# A nanobody against a phage gp6-like head-tail connector protein

The target was a phage gp6-like head-tail connector protein from a Candidatus Bathyarchaeota archaeon.

Target sequence, possibly a single domain: MVQVTVDRVRSKLNLTADDIPDSTVEAHIGDAAAWLTGEIGSTLNPEDCTEEERLAIEQLAAVYCYLTVTGTEATGYSVALTGLSFSGPAEKVAQIEFLRDQVLSFVKRRKHSDSGILSLEGK

Starting nanobody, numbered sequentially along the chain: QVQLVESGGGLVQPGRSLRLSCAASGYTFSYQLMAWYRQAPGKQRELVASIFNDGRSYYADSVKGRFTISRDNGKNTVYLQMNSLKPEDTAVYYCNVDLSDYWGQGTQVTVSS

In silico complex, binder last:
Amino acid sequence: MVQVTVDRVRSKLNLTADDIPDSTVEAHIGDAAAWLTGEIGSTLNPEDCTEEERLAIEQLAAVYCYLTVTGTEATGYSVALTGLSFSGPAEKVAQIEFLRDQVLSFVKRRKHSDSGILSLEGK
Amino acid sequence: QVQLVESGGGLVQPGRSLRLSCAASGYTFSYQLMAWYRQAPGKQRELVASIFNDGRSYYADSVKGRFTISRDNGKNTVYLQMNSLKPEDTAVYYCNVDLSDYWGQGTQVTVSS
């Protein structure tokens, strides 16, 4: 079992403490874990999780950090990942889209695995 | 574990060329995204170029038209052809796969008049 850290989240997008303070990254980690928990129907604990869970939380928290750094308003429960638009240089946007798509793939895998009993859900 | 080995750096005069290579190992499946970063003394590491497994590639403005990223998916290897080198390109160059936390030792590129 492993944990999500501020430094790991920052490194996903090559951010520094000058770019975004620790307390904001910690809030994004919490928001990412909560969003994922809601999507897959089982609790993800950023302080005690599997390596796959850590990766998903880090990737989503990094997406939230990018939105904060670029001044975009929505994070967490209020915004569907598929509906996000990203601003910035094309090479950075491509990286953010990659992270978002990796998170969506994780959710899809976990919904099928965790929801074997609930496979009839039409979402 | 992922292991990354960069090579191909050196000391060259401005206007010359170098070709960097990075072999990635330790994973059992192909990487979707490969990238080159660089870090000059006293500066933050910066993204230089990225390439997806389908060949889509992206470049920082400072290197567009001079650098070309390519990859060999069969060897999990990414390349950076660096033409028209400038003193501002002096840095340690690192590769990365799938925006992972794994980094190699890097390869030094020094462009000096």

All structures and outcomes were computed rather than measured, with each effect judged by comparing predicted interfaces.

## CDR2 and CDR3 along the target's helices

The first variant made two swaps in the starting nanobody, Ser50Tyr + Asp98Glu. Ser50, in CDR2, had no steady contact with the target, while Asp98, in CDR3, lay against the target's Phe98. What the pair produced was much weaker predicted binding, and the starting design remained the baseline. The variant could not be placed reliably on the target. Both swaps added bulk, so crowding was plausible, but neither could be singled out.

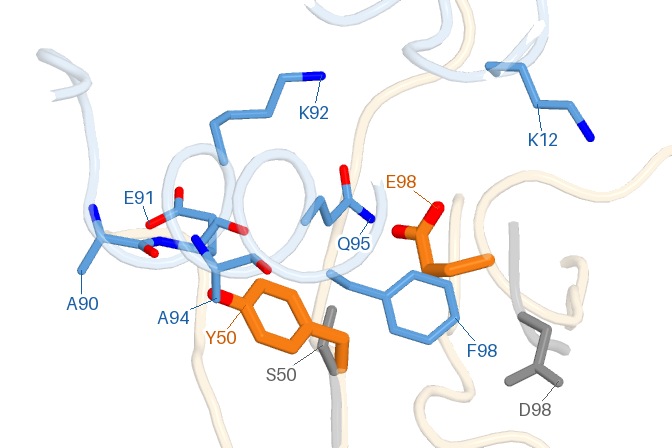
Ser50Tyr + Asp98Glu overlaid on the baseline pose near target Glu91, Gln95 and Phe98, with old side chains gray, new ones orange and target residues blue. Here and below, any dashes link polar atoms that lie close in one sampled model; a bond that most other predictions lack is treated as absent in the text.

Tyr58Arg replaced a CDR2 ring that rested on the target's helical residues Ala90, Glu91 and Ala94. This variant was expected to bind far less tightly than the baseline, and its position on the target became uncertain. Arginine might have paired with Glu91, but its flexible, charged side chain was probably a poor cover for the alanine methyl groups.

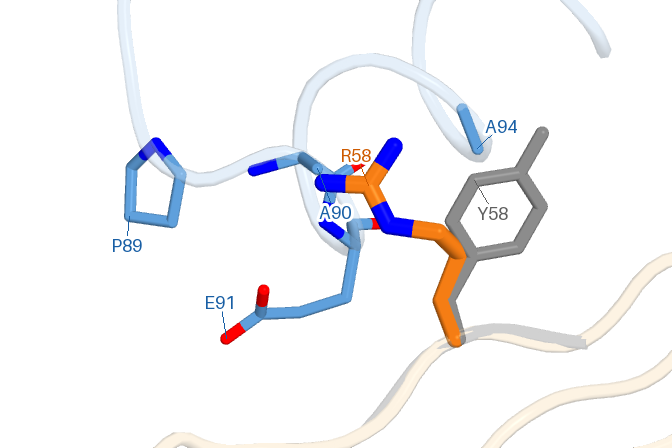
Tyr58Arg overlaid on the baseline pose, beside target Ala90, Glu91 and Ala94.

Next came Asn53Asp + Asp101Glu. Asn53, in CDR2, made no lasting contact. Asp101, in CDR3, formed a salt bridge with the target's Arg8 and a hydrogen bond to its Ser11, and sat near the like charge of its Glu58. The computed verdict was stabilizing, and the variant became the baseline.

Asp53 likewise stayed clear of the target. Glu101 packed against Arg8 and formed salt bridges with both Arg8 and Arg54, though it lost the Ser11 bond and remained near Glu58. Glutamate is one methylene longer than aspartate, which may have brought Arg54 within reach. Neither swap was tried alone, however, so the gain belonged to the pair.

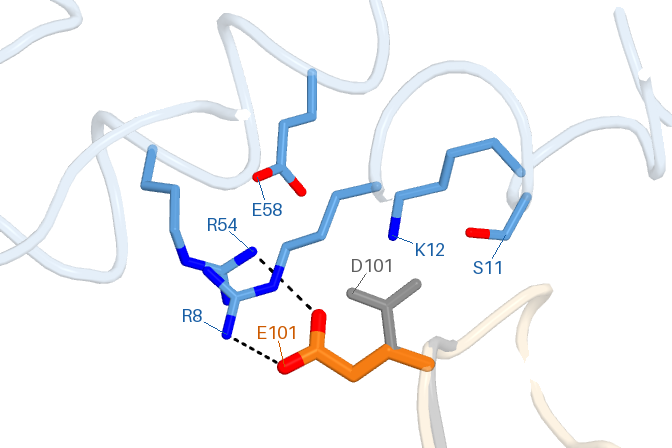
Asp101Glu among target Arg8, Ser11, Arg54 and Glu58.

## Around the target's Phe98 and Arg8

Leu33Lys changed a CDR1 residue that leaned on the target's Phe98. The predicted result was far weaker binding, with no dependable arrangement of the two chains. Leucine offered the ring a branched hydrocarbon surface, whereas lysine brought a charge that would probably be costly to shield from water.

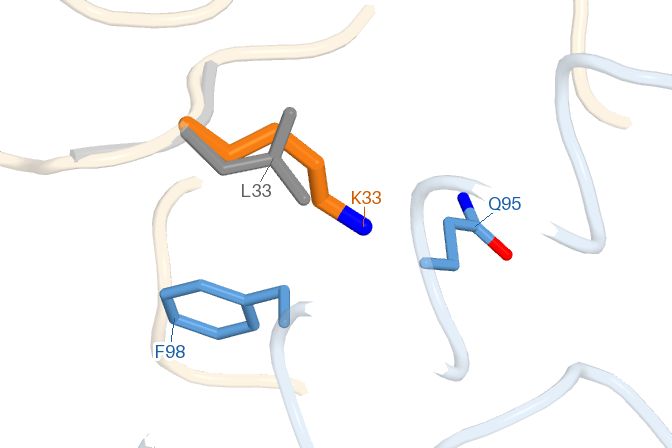
Leu33Lys overlaid on the baseline pose, near target Gln95 and Phe98.

Asp98Val altered another binder residue touching that ring. The variant was predicted to hold the target far less tightly than the baseline, and no convincing complex emerged. A hydrophobic side chain might seem a natural partner for phenylalanine, so the contacts did not explain the loss. Aspartate may have helped to shape CDR3.

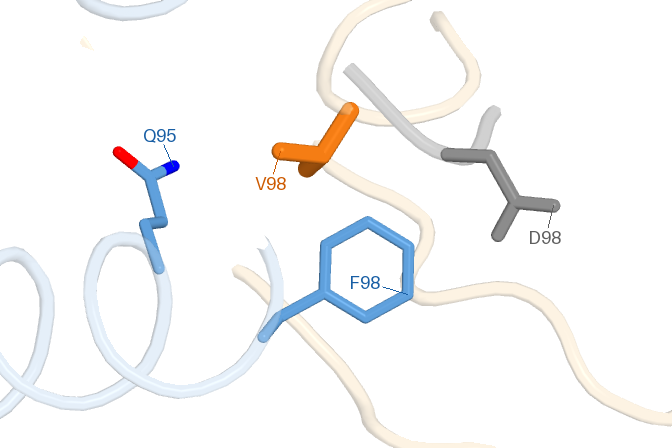
Asp98Val overlaid on the baseline pose, near target Gln95 and Phe98.

Glu101Trp put a large aromatic group in place of the binder's salt-bridge partner for the target's Arg8 and Arg54. The swap was computed to be strongly destabilizing, and the binding geometry was left unresolved. Tryptophan can stack against arginine, but here that apparently could not make up for the missing negative charge.

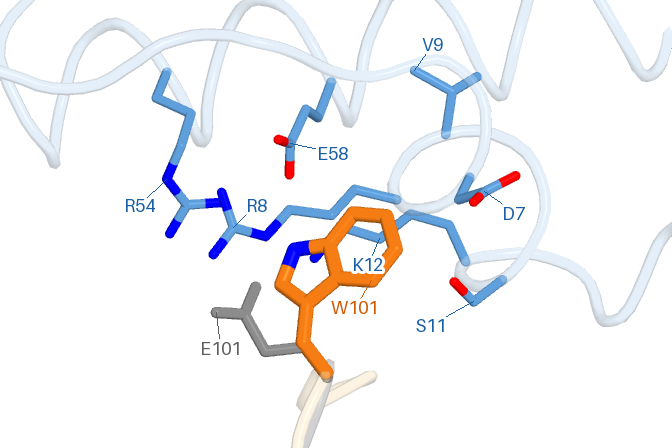
Glu101Trp overlaid on the baseline pose, among target Arg8, Lys12, Arg54 and Glu58.

Phe52Leu + Asp98Phe changed the binder's CDR2 and CDR3 together. Phe52 had packed against the target's Ala94 and Phe98, and Asp98 against the same Phe98. Together the swaps produced a steep fall in predicted binding, and the nanobody found no well-defined seat. Removing one ring and adding another elsewhere may have spoiled the fit, though either swap could have been responsible.

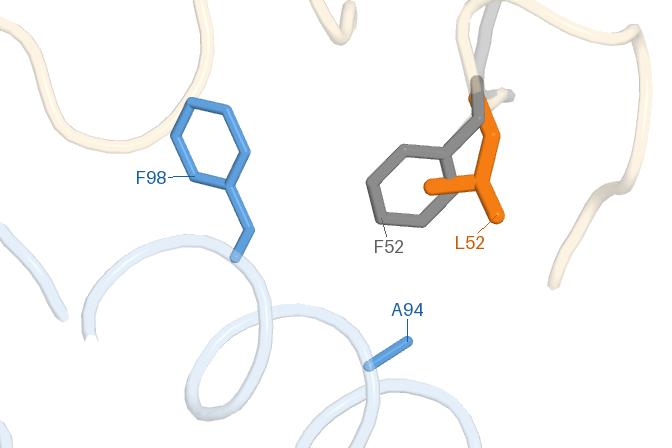
Phe52Leu overlaid on the baseline pose, beside target Ala94 and Phe98.

Glu101Gly removed the side chain that reached the target's Arg8 and Arg54. This variant was expected to bind much more weakly than the baseline, and it could not be positioned with confidence. Glycine adds no bulk, so crowding alone could not account for both this result and the tryptophan one. Loss of the carboxylate was the likelier common cause, although glycine may also have loosened the loop.

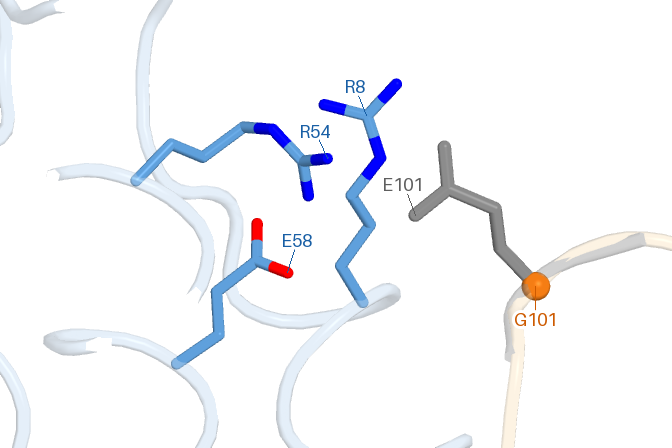
Glu101Gly overlaid on the baseline pose, near target Arg8, Arg54 and Glu58.

Leu99Tyr enlarged a CDR3 residue that nestled against the target's Gln95, Phe98 and Leu99 and made a backbone hydrogen bond to its Lys12. The modelled effect was severely destabilizing, and the placement of the binder became doubtful. The site probably suited a compact aliphatic side chain and had too little room for a rigid ring with a hydroxyl tip.

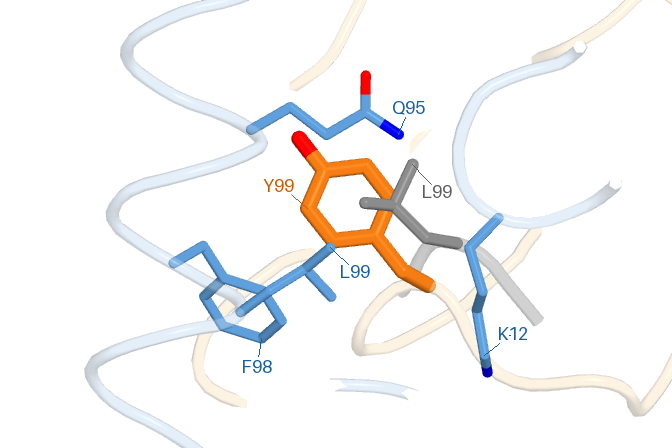
Leu99Tyr among target Lys12, Gln95, Phe98 and Leu99.

Gln32Val + Leu99Tyr combined that swap with one in CDR1, where Gln32 touched the target's Phe98 and hydrogen-bonded to its Gln102. What resulted was again far weaker predicted binding, without a trustworthy pose. Valine could not supply the side-chain hydrogen bond, but Leu99Tyr had already caused a large loss alone. The variant showed only that Val32 did not rescue it.

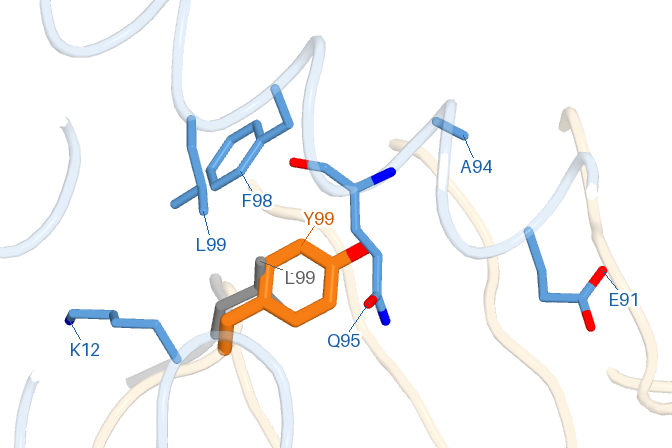
Leu99Tyr in the double variant, overlaid on the baseline pose near target Lys12, Gln95, Phe98 and Leu99.

## The Ala90 to Ala94 patch and the arginine site

Tyr58Ile exchanged the binder's ring over target Ala90, Glu91 and Ala94 for a branched aliphatic group. The variant was predicted to bind less tightly than the baseline, which stayed as it was. Ile58 still touched the same residues, and the loss was smaller than with arginine. A nonpolar side chain seemed to suit the patch, with tyrosine's broad face probably covering it better.

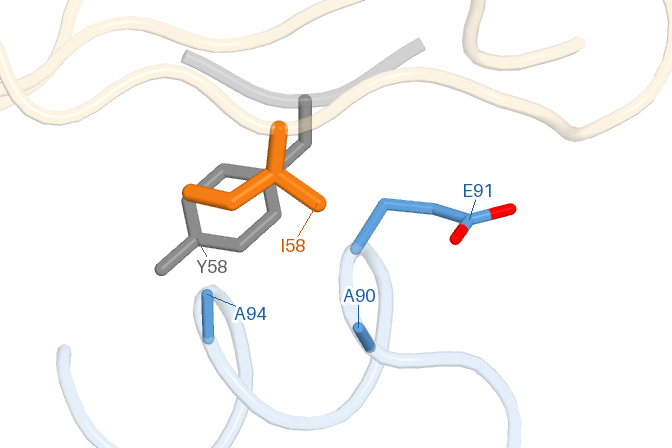
Tyr58Ile against target Ala90, Glu91 and Ala94.

Tyr58Asn placed a short amide over the same patch. The computed verdict was strongly destabilizing, and no clear binding mode remained. Asparagine offered little hydrocarbon surface, and the alanine side chains could not satisfy its hydrogen-bonding groups, which may be why it fared worse than isoleucine.

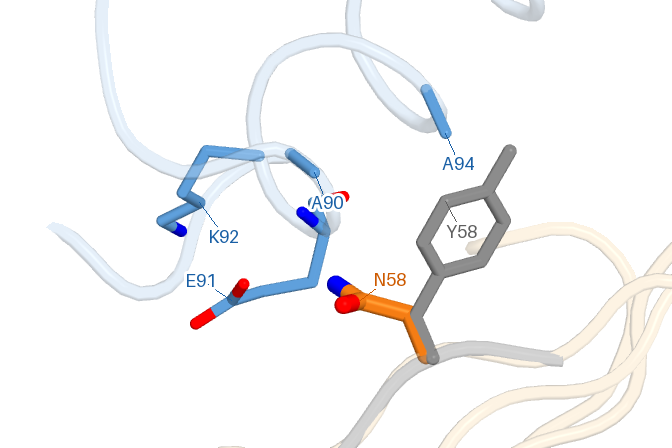
Tyr58Asn overlaid on the baseline pose, beside target Ala90, Glu91 and Ala94.

Asp98Glu + Glu101Met changed the CDR3 residues that met the target's Phe98 and its Arg8 and Arg54, respectively. The combination gave much weaker predicted binding and an unreliable pose. Methionine has roughly glutamate's length without its charge, so the result agreed with a need for an acid at position 101. Because Asp98Glu came with it, this was not a clean test.

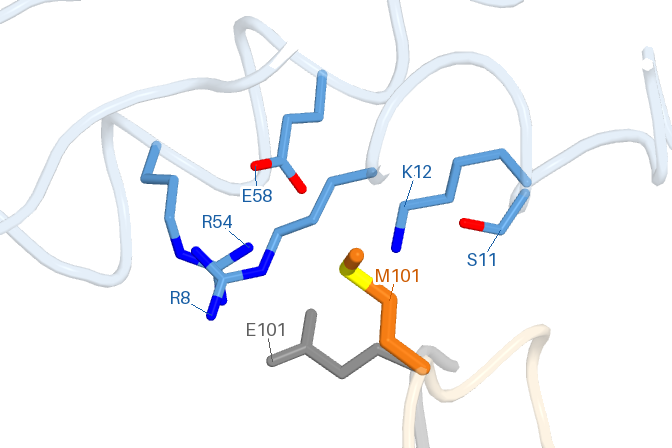
Glu101Met overlaid on the baseline pose, among target Arg8, Arg54 and Glu58.

Tyr58Gly stripped away the side chain covering target Ala90, Glu91 and Ala94. This variant was expected to bind more weakly than the baseline and was not kept, though the drop was smaller than with arginine or asparagine.

Gly58 only grazed Ala90 and Glu91. Elsewhere, the binder's Leu33 gained contact with the target's Ala94 and Gln95, and its framework residue Leu47 with the target's Lys92. The interface may have shifted to recover some packing. Leaving the patch bare thus seemed less costly than covering it with a strongly polar group.

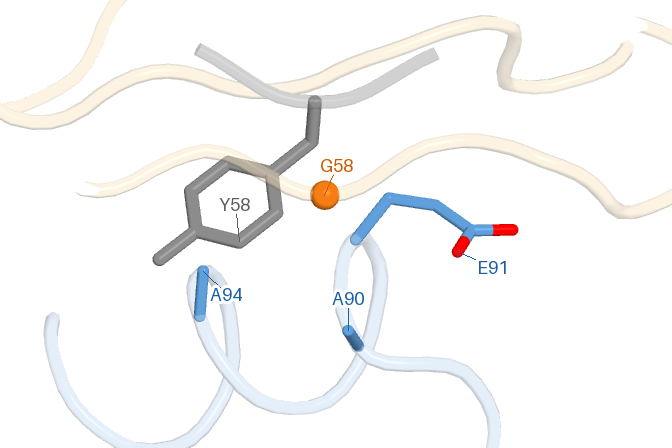
Tyr58Gly facing target Ala90, Glu91 and Ala94.

## CDR2 and its neighbors along the Glu91 helix

Ser50Leu enlarged a small CDR2 residue that had no consistent contact with the target. The swap was computed to stabilize binding, and it joined Asn53Asp + Asp101Glu in the baseline.

Leu50 packed against the target's Glu91 and Gln95. Although these residues have polar tips, their methylene stems can support a hydrophobic neighbor, and leucine probably filled space that serine had left empty. The gain came despite the binder's Glu101 losing its salt bridge to Arg8, while keeping the one to Arg54. Tyrosine had been tried at position 50 only alongside Asp98Glu, so the size limit there remained unknown.

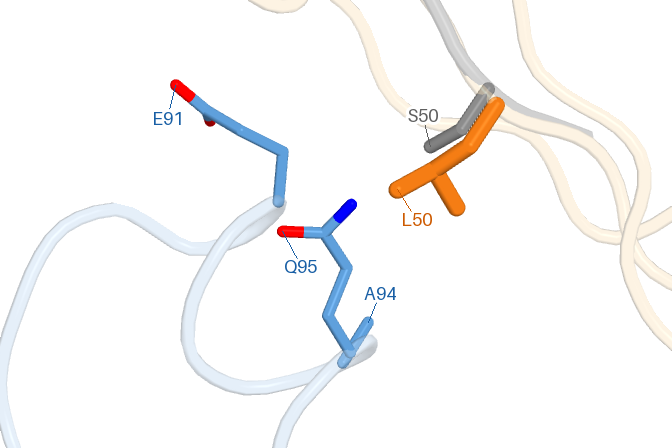
Ser50Leu beside target Glu91, Ala94 and Gln95.

Tyr58Asp + Glu101Asp was made on this new baseline, in which Tyr58 covered target Ala90, Glu91 and Ala94, and Glu101 lay against Arg8 and paired with Arg54. What the swaps produced was far weaker predicted binding, with no credible complex. Asp58 may have been repelled by Glu91, and Asp101 may have fallen short of Arg54. The starting design had accommodated Asp101, which made position 58 the stronger suspect, but the effects were not separated.

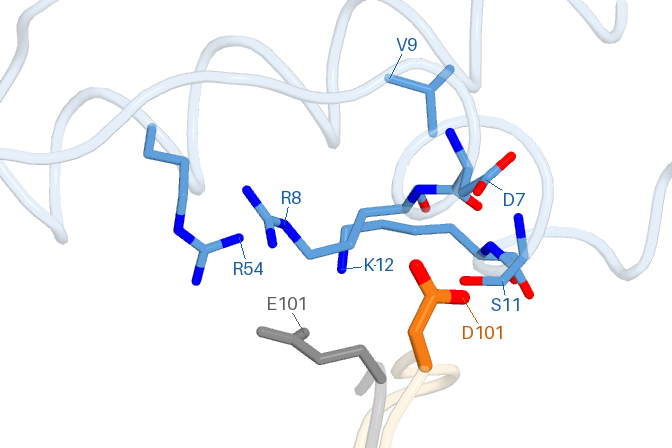
Glu101Asp overlaid on the baseline pose, near target Arg8, Ser11 and Arg54.

Leu33Gln + Tyr58Thr replaced the binder residues resting on the target's Phe98 and on its Ala90, Glu91 and Ala94. The variant was predicted to bind far less tightly than the baseline, and its orientation was poorly determined. Each swap put a more polar group against a largely nonpolar surface. That fitted the earlier results at both positions without showing which mattered more.

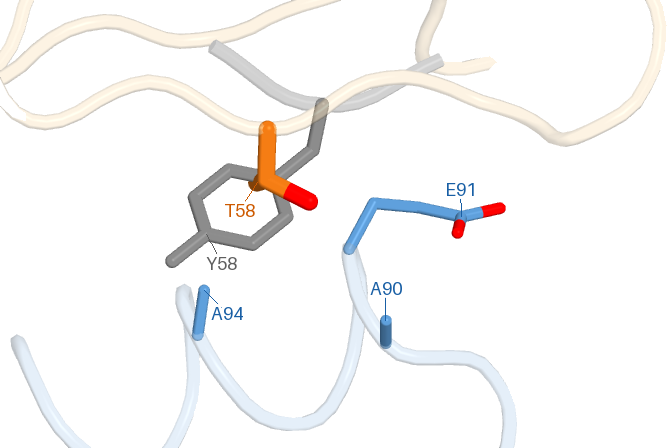
Tyr58Thr beside target Ala90, Glu91 and Ala94.

## What the target wanted from a binder

The best design carried Ser50Leu + Asn53Asp + Asp101Glu. It had a confidently modelled interface and was predicted to bind far better than the starting nanobody.

Its sequence was: QVQLVESGGGLVQPGRSLRLSCAASGYTFSYQLMAWYRQAPGKQRELVALIFDDGRSYYADSVKGRFTISRDNGKNTVYLQMNSLKPEDTAVYYCNVDLSEYWGQGTQVTVSS

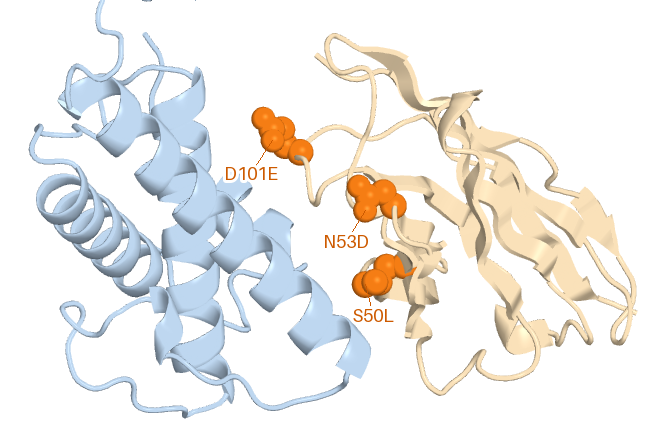
The whole final complex, with the target pale blue, the binder pale orange and the side chains that differ from the start as orange spheres.

The predictions favored close, mostly nonpolar packing along the target helix from Ala90 to Gln102. The binder's Gln32, Leu33, Phe52, Asp98 and Leu99 gathered around the target's Phe98, Leu50 lay against Glu91 and Gln95, and Tyr58 covered Ala90, Glu91 and Ala94. Leucine was preferred at positions 33, 50 and 99, and a broad aromatic side chain at 58. Every variant that replaced Asp98 did far worse, even though its only contact was with a hydrophobic ring.

Polar contacts completed the modelled interface. Position 101 favored an acid, with glutamate reaching the target's Arg54 and packing against Arg8. Gln32 hydrogen-bonded to the target's Gln102, and the backbone of Leu99 to its Lys12. The framework, which was never varied, contributed hydrogen bonds from Tyr37 to target Gln95 and from Gln44 and Arg45 to target Asn14, while Leu47 packed against Glu91.

The predictions argued against lysine at binder position 33, strongly polar or charged groups at 58, a bulky ring at 99, replacing Asp98, and removing the negative charge at 101. They favored keeping the existing contacts and filling unused space beside them with a moderately sized hydrophobic side chain.